The starting design was a nanobody of 122 residues, set against helices and neighbouring loops of a DRTGG domain-containing protein from an Acidobacteriota bacterium. Every structure and effect on binding described here was computed, not measured in an experiment.

Target sequence: MANPASSKSLTLADVRDLLEAEVLNGNDLSIKVETIGAADLLSDVLATSKPGTLLLTGLVSAQVIRTAIITDLCGVVFVRGKRPTEDIISLARESNIPVLATKLRMFEAAGRLYKAISEIQ

Starting design: QVQLQESGGGLVQAGGSLRLSCAVSGSISSINRVGWYRQAPGKQREFVASISSSGRTSYRDSVKGRFTISRDNAKNTVYLQMNSLKPEDTAVYYCNARGGIYGGRLELFSYWGQGTQVTVSS

Co-folded model of the target and the binder:
């Protein structure tokens, strides 16, 4: 049987539910998450992110959205109840970058997503 | 330094199809994403679809399944195939190219085309 390895992955809708997240911008939550990254330093995101990465971050800055555009992130999740300002949300909307926010701290958020990915595979 | 020329707009009956083209020329190596935006009279410009340099696509929810964005690298041209058109799709459609430059801060640059009118009659 030559069925390739499962391509099943989380969607942004799954992430919303798993992290009990509020959607601050998003036109299409069926987008698949290729990988998950957790970083508060943009240099780490720029150096290591792959297209389709969902970024978990506590950094509230327009630079996060700019990085998402350039590195082709599938979305950004702000953790610890951090909320982006309206200017940041407007930039995300303008560029169609999904943005979620969760009250969960980084470790819990990353842990829930890691567990969910492990159960799919 | 980047020029975008849209074409393919026009008048079509509801249920019909159009294919928009965006020819990209100039200093294109710095471009990370090409997309389509639209603006109806009296409304804010809104995102329609985009395709990244890695080939990932993104769509506004209301057009997903009806519109397809694609790229022909040999022609440096991005296409928007619009099927099952509805009167609410009536707008000027703009091609947009985005890139970034890092000089201690990440700065974005955007280039816009002149726009092409799409009119969907009922």
């Amino acid at each position: 049987m030559a069925n390739p390895a499962s391509s099943k992955s989380l969607t942004l809708a799954d992430v919303r539910d798993l992290l009990e997240a509020e959607v601050l911008n998003g036109n299409d939550l069926s987008i698949k998450v290729e990988t998950i990254g957790a970083a508060d330093l943009l240099s780490d995101v720029l150096a290591t992110s792959k297209p389709g990465t969902l970024l978990l971050t506590g950094l509230v800055s327009a630079q996060v959205i700019r990085t998402a555009i350039i590195t082709d992130l599938c979305g950004v999740v702000f953790v610890r109840g951090k909320r982006p300002t309206e200017d940041i949300i407007s930039l995300a909307r303008e560029s169609n970058i999904p943005v979620l926010a969760t009250k969960l701290r980084m470790f819990e958020a990353a842990g829930r997503l890691y567990k969910a990915i492990s159960e799919i595979q | 330094q980047v020029q975008l020329q849209e074409s393919g707009g026009g008048l079509v009956q509801a249920g019909g199809s159009l294919r928009l083209s965006c020819a990209v020329s100039g200093s294109i190596s710095s471009i990370n994403r090409v997309g389509w935006y639209r603006q109806a009279p009296g409304k804010q410009r809104e995102f329609v679809a985009s395709i990244s340099s890695s080939g990932r696509t993104s769509y506004r929810d209301s057009v997903k399944g009806r519109f397809t964005i694609s790229r022909d690298n040999a022609k440096n041209t991005v296409y928007l195939q619009m099927n099952s058109l509805k009167p609410e799709d009536t707008a000027v459609y703009y091609c947009n190219a985005r890139g970034g430059i890092y000089g201690g801060r990440l700065e974005l640059f955007s280039y816009w085309g002149q726009g092409t009118q799409v009119t969907v009659s009922s």

Numbering is sequential along each chain rather than by an antibody scheme. The binder's Arg33 in CDR1 and Ser52, Ser54 and Arg56 in CDR2 gathered around Asp72, in a target loop. In CDR3, Leu106 and Leu108 lay against the target helix bearing Arg66 and Ile70, while Arg98 hydrogen bonded to target Ser95. Framework residues reached the target's Asn27, Asp28 and Asn96.

## Step 1: Position 56

The predicted effect on binding of changing the binder's Arg56 to Ser was a large decrease. The arginine had rested against target Pro51, Gly52 and Asp72, forming a salt bridge with the aspartate and a hydrogen bond to its backbone. The serine variant could not be placed reliably, so its contacts were unknown, but a short, neutral side chain probably could not replace that reach and charge. The starting design remained the running best.

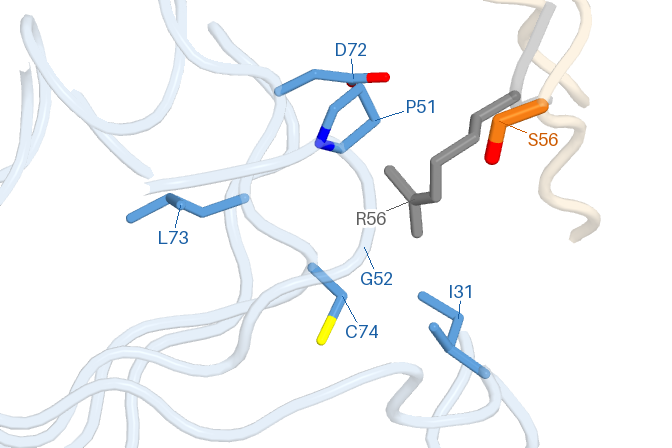
Arg56 to Ser near target Pro51, Gly52 and Asp72, with the old side chain gray, the new one orange and target residues blue. In every panel, a dashed line is a polar contact in that particular model; the description keeps to bonds found in a majority of the models.

## Step 2: Positions 34 and 106

Two changes were made to the binder: Val34 to Met and Leu106 to Ile. Predicted binding improved, and both were carried forward. Neither residue at position 34, in CDR1, touched the target consistently. Ile106 kept the leucine's packing against target Arg66, Thr67 and Ile70 and added a backbone hydrogen bond to target Gln63. The different branching may have seated CDR3 better on the helix, although neither change was tested alone.

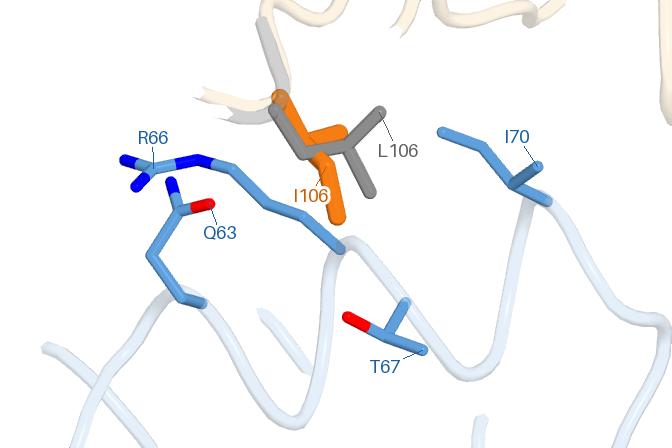
Leu106 to Ile beside target Gln63, Arg66, Thr67 and Ile70.

## Step 3: Positions 50 and 56

Relative to the running best, Ser50 to Thr with Arg56 to Leu greatly weakened the modelled association, and the pair was dropped. Thr50 made fuller contact with target Asn96 than serine had. Leu56 still lay against target Gly52 and Asp72 but lost the salt bridge and no longer reached target Pro51 or Cys74. Together with step 1, this pointed to the missing arginine as the likelier cause.

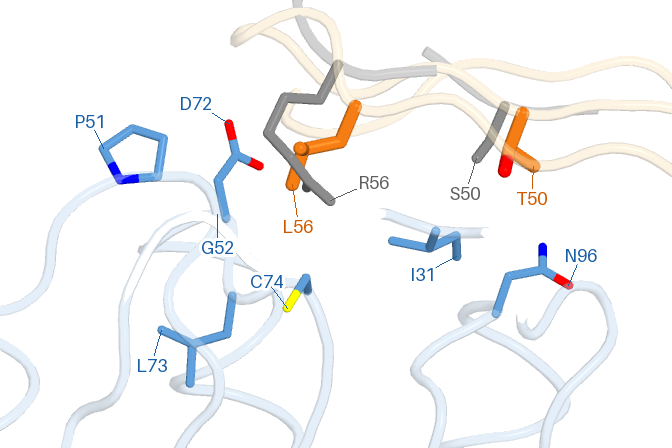
Arg56 to Leu and Ser50 to Thr, with target Gly52, Asp72 and Asn96.

## Step 4: Position 98

For Arg98 to Phe, the computed effect on binding was an increase, and the change was kept. The arginine's hydrogen bond to target Ser95 gave way to packing against target Ile69, Glu94 and Ser95, and the binder's framework Tyr37 also met Glu94. This patch between target helices apparently suited a broad nonpolar ring better than a flexible, charged chain.

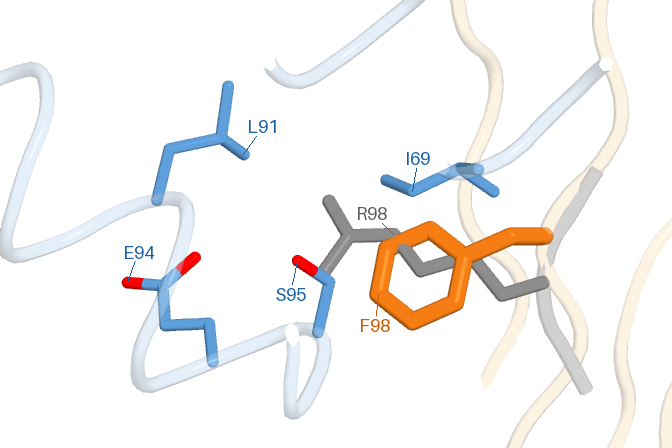
Arg98 to Phe among target Ile69, Leu91, Glu94 and Ser95.

## Step 5: Position 33

One change was made in CDR1: Arg33 to Lys. The predicted outcome for binding was an improvement, giving a new running best. Arginine had formed a salt bridge with target Asp72 and a hydrogen bond to the backbone of target Ser95. Lysine gave up the bridge and bonded to the backbone of target Ser95 and Asn96, while binder Tyr37 also gained a bond to the latter's backbone. The compact amino group may have fitted these carbonyls well enough to outweigh the lost charge pair.

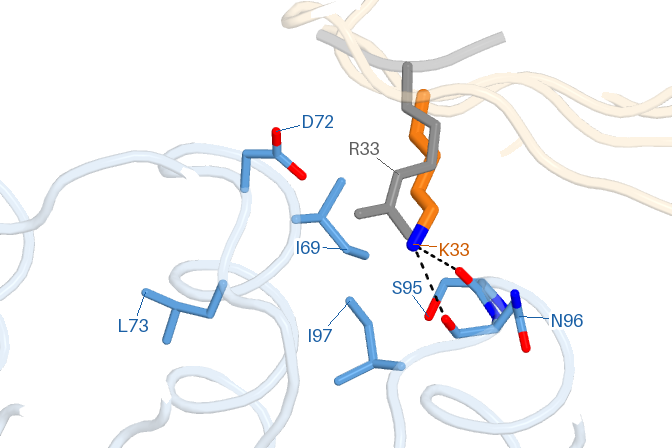
Arg33 to Lys near target Asp72, Ser95 and Asn96.

## Step 6: Position 102

Compared with the running best, Tyr102 to Trp left the predicted association about the same and was not adopted. The tyrosine in CDR3 had leaned on target Ile70, whereas tryptophan leaned on target Leu46. Trading one hydrophobic contact for another seemed to be an even exchange.

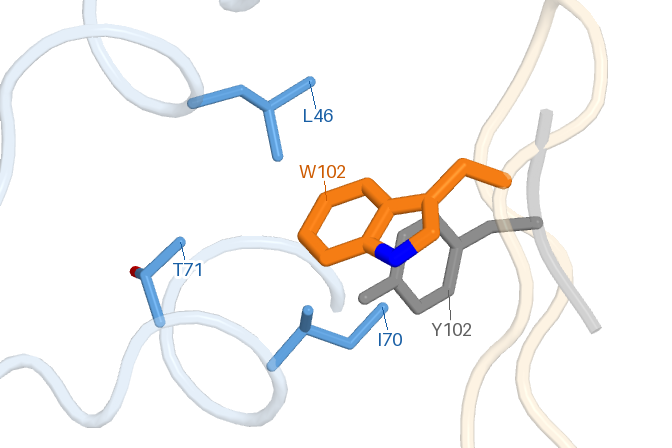
Tyr102 to Trp with target Leu46, Ile70 and Thr71.

## Step 7: Position 98

The expected effect on binding of Phe98 to Trp was essentially none, so phenylalanine stayed. Both rings contacted target Ile69, Leu91, Glu94 and Ser95. Tryptophan added a hydrogen bond to the backbone of Glu94, but the binder's own Asn96 lost its bond there, and binder Tyr37 and Tyr102 lost packing. The gains and losses may have cancelled.

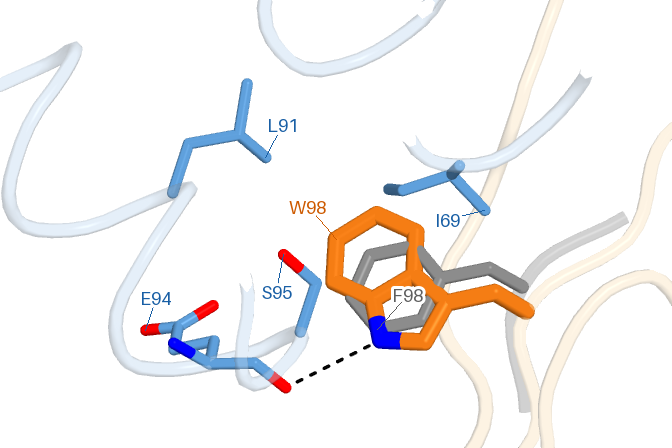
Phe98 to Trp among target Ile69, Leu91, Glu94 and Ser95.

## Step 8: Position 52

A change was made in CDR2: Ser52 to Leu. The outcome was a steep decline in predicted binding, and serine was retained. Leucine still touched target Asp72 but could not replace the hydroxyl's hydrogen bond. Nearby, binder Ser50 lost its bond to target Asn96, and binder Arg56 came away from target Gly52. A bulky nonpolar group beside the carboxylate probably disturbed this polar cluster.

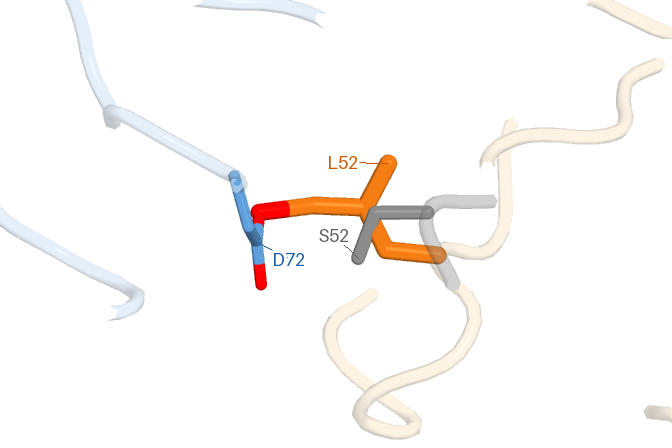
Ser52 to Leu beside target Asp72.

## Step 9: Position 50

Relative to the running best, Ser50 to Asp did not appreciably alter the modelled association and was set aside. Aspartate preserved the hydrogen bond to target Asn96 and added packing there, but binder Tyr37 lost contacts with target Arg93, Glu94 and Asn96. The site appeared to tolerate another small polar residue without profiting from it.

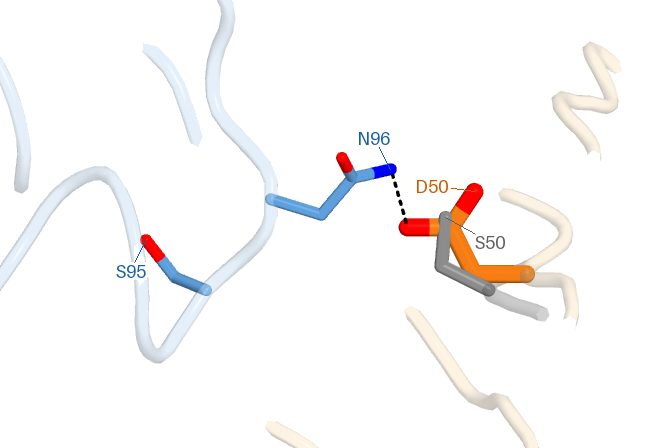
Ser50 to Asp near target Ser95 and Asn96.

## Step 10: Positions 101, 106, 109 and 110

For Ile101 to Val, Ile106 to Val, Phe109 to Tyr and Ser110 to Lys together, the predicted effect on binding was an increase. All four CDR3 changes entered the running best. Positions 101 and 109 had no lasting target contact before or after. Val106 kept the backbone bond to target Gln63 and the packing on target Thr67 and Ile70, while exchanging target Leu46 for Arg66. Lys110 formed a salt bridge with target Glu94, where serine had made no consistent contact. That charge pair was a plausible contributor, but its share was not isolated.

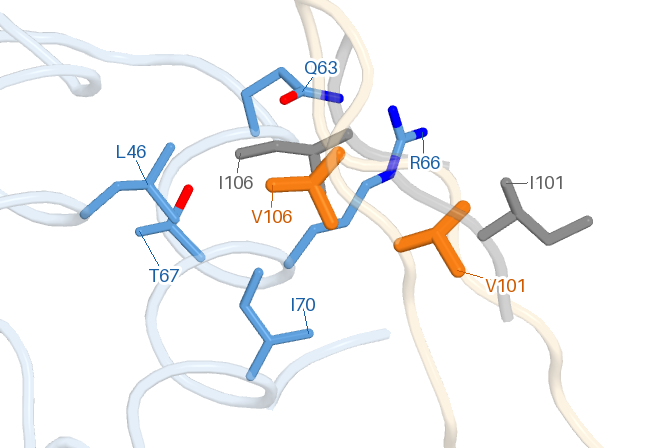
Ile106 to Val and Ile101 to Val, with target Leu46, Gln63, Arg66, Thr67 and Ile70.

## Step 11: Positions 32, 54, 58 and 98

The binder received Asn32 to Ala, Ser54 to Arg, Ser58 to Asp and Phe98 to Met. Computed binding declined sharply, and none was kept. Ala32 lost target Ile69, Arg54 lost the hydrogen bond to target Asp72, and Met98 lost target Glu94. Asp58 gave up serine's hydrogen bonds to target Asp28 and Asn96, perhaps because the two aspartates repelled each other. With contacts thinning at every changed site, no single cause could be assigned.

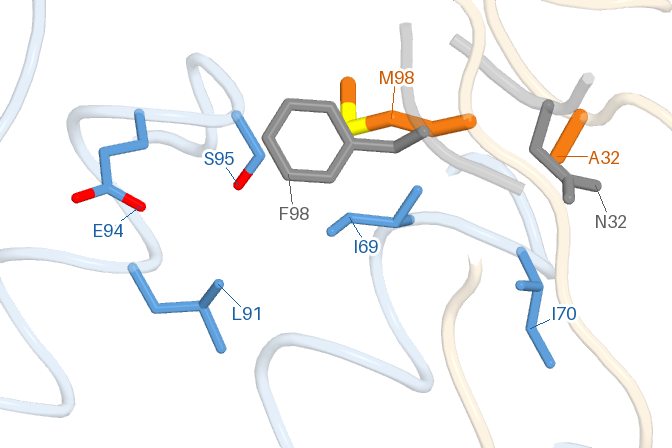
Phe98 to Met and Asn32 to Ala, with target Ile69, Ile70, Glu94 and Ser95.

## Step 12: Positions 54 and 105

Against the running best, Ser54 to His with Arg105 to Ser made little difference to the predicted association, and neither was retained. Histidine reproduced serine's contact with target Pro51 and its hydrogen bond to target Asp72. Ser105 only grazed target Gln63, where arginine had packed, but removed a positive charge near target Arg66. Lost packing and relieved repulsion may have balanced.

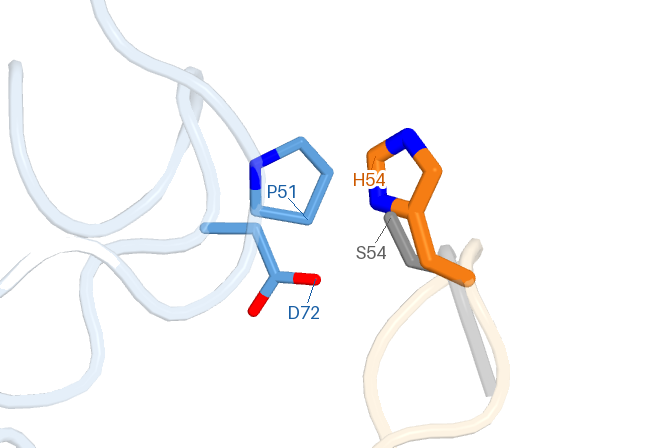
Ser54 to His beside target Pro51 and Asp72.

## Step 13: Position 54

The modelled effect on binding of Ser54 to Arg alone was negligible, and the running best stood. Arginine stayed against target Pro51 but lost the hydrogen bond to target Asp72 and formed no salt bridge in its place. That bond therefore looked dispensable, and the decline in step 11 probably depended on the other changes.

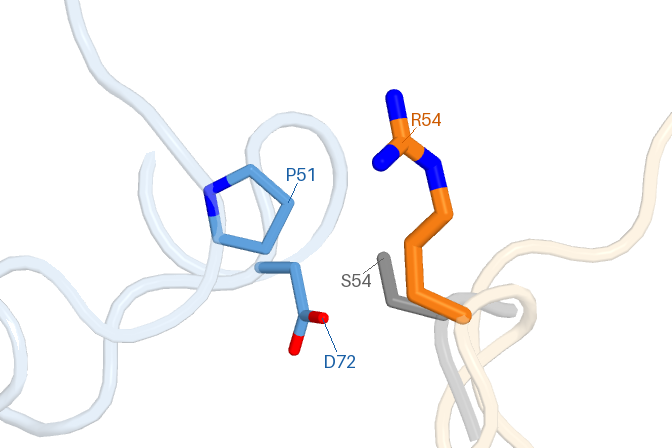
Ser54 to Arg beside target Pro51 and Asp72.

## Step 14: Positions 54, 96, 98 and 100

Four changes were made to the binder: Ser54 to Tyr, Asn96 to Arg, Phe98 to Leu and Gly100 to Arg. Predicted binding fell a long way, and the set was discarded. Tyr54 touched target Asp72 without hydrogen bonding to it. Binder Arg96 gained a salt bridge with target Glu94, but Lys110 lost its own, and Leu98 lacked the ring's contact with that glutamate. Arg100 found no stable partner, where glycine had brushed target Ile70. Binder Tyr102 and Val106 also lost contacts, suggesting that CDR3 had shifted.

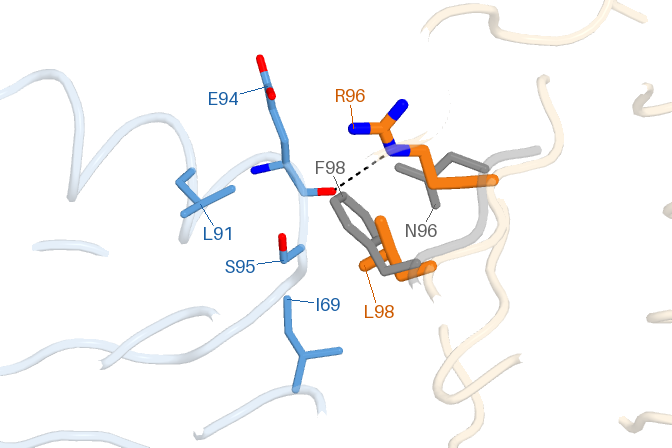
Phe98 to Leu and Asn96 to Arg in the binder, with target Ile69, Leu91, Glu94 and Ser95.

## Step 15: Position 54

Relative to the running best, Ser54 to Asp weakened the computed association and was rejected. Contact with target Pro51 and the hydrogen bond to target Asp72 disappeared, leaving like charges close together. Binder Arg56 also lost its packing on target Gly52 and Cys74. Since histidine and arginine had been tolerated here, the latter without the hydrogen bond, repulsion was the likeliest explanation.

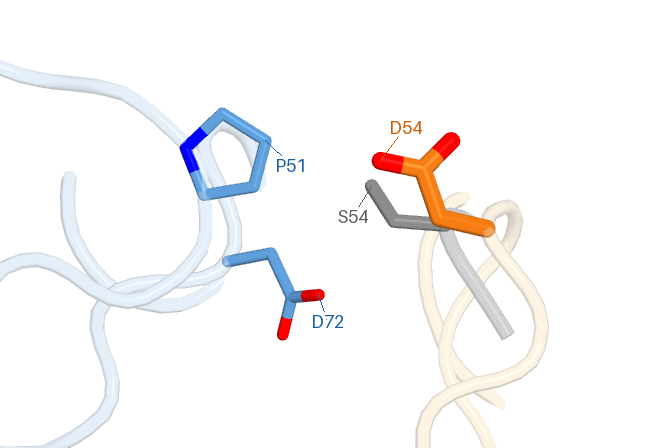
Ser54 to Asp beside target Pro51 and Asp72.

## Step 16: Positions 52, 100, 102 and 108

The binder was given Ser52 to Arg, Gly100 to Asp, Tyr102 to Trp and Leu108 to Met. The predicted outcome for binding was a large decline, so none went forward. Arg52 replaced a hydrogen bond to target Asp72 with a salt bridge. However, Asp100 and Trp102 had no persistent target contact, Met108 lost target Leu91, and binder Asn32 left target Ile69 and Ile70. Bulk at position 52 may have been disruptive, as in step 8, although the CDR3 changes could also have been responsible.

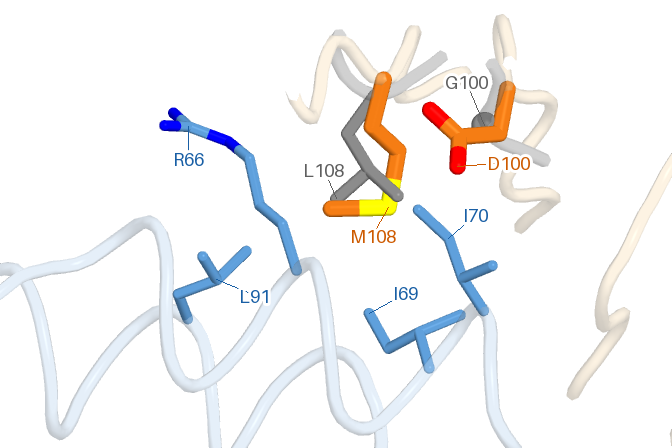
Leu108 to Met and Gly100 to Asp, with target Arg66, Ile69, Ile70 and Leu91.

## Step 17: Position 59

For Tyr59 to Leu in CDR2, predicted binding was about unchanged, and tyrosine stayed. Both residues hydrogen bonded to target Asp28 through their own backbone, which probably explained why the side chain mattered little.

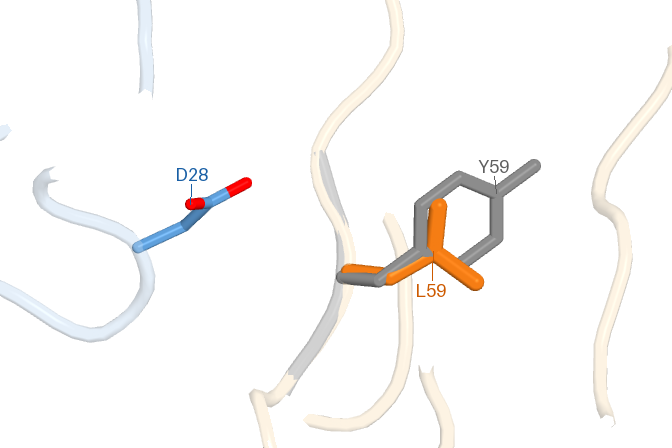
Tyr59 to Leu near target Asp28.

## The resulting design

The overall best was the design from step 10, carrying Arg33 to Lys, Val34 to Met, Arg98 to Phe, Ile101 to Val, Leu106 to Val, Phe109 to Tyr and Ser110 to Lys. It was predicted to bind far better than the starting design, with a confidently modelled interface.

Final sequence: QVQLQESGGGLVQAGGSLRLSCAVSGSISSINKMGWYRQAPGKQREFVASISSSGRTSYRDSVKGRFTISRDNAKNTVYLQMNSLKPEDTAVYYCNAFGGVYGGRVELYKYWGQGTQVTVSS

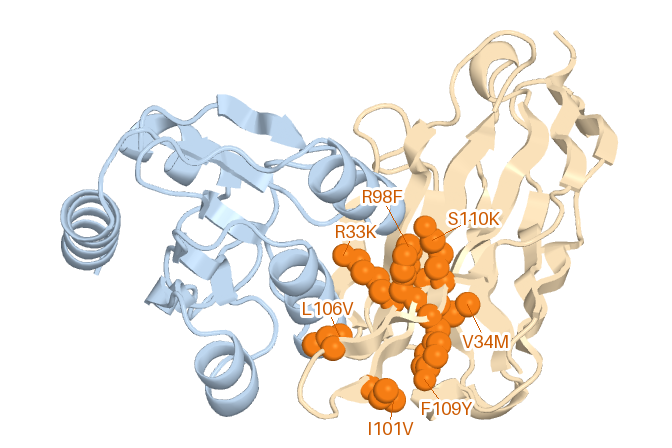
The whole final complex, with the target pale blue, the binder pale orange and side chains that differ from the start as orange spheres.

## What the target wanted

Around target Asp72, the predictions favored a long, positive arginine at binder position 56 and a small, hydrogen-bonding serine at 52. They preferred lysine to arginine at 33, facing the backbone of target Ser95 and Asn96, and an aromatic ring at 98 against target Ile69, Glu94 and Ser95. The best design also had aliphatic residues at 106 and 108 on the target's helices and a lysine at 110 paired with target Glu94, though these were only varied in combinations.

Binder positions 50, 54, 59 and 102 allowed some substitution. The predictions argued against removing Arg56, adding bulk at 52 or placing a negative charge at 54. Methionine or leucine at 98 and charged replacements for Gly100 appeared only in combinations that fared poorly, which made them suspect without establishing their individual cost.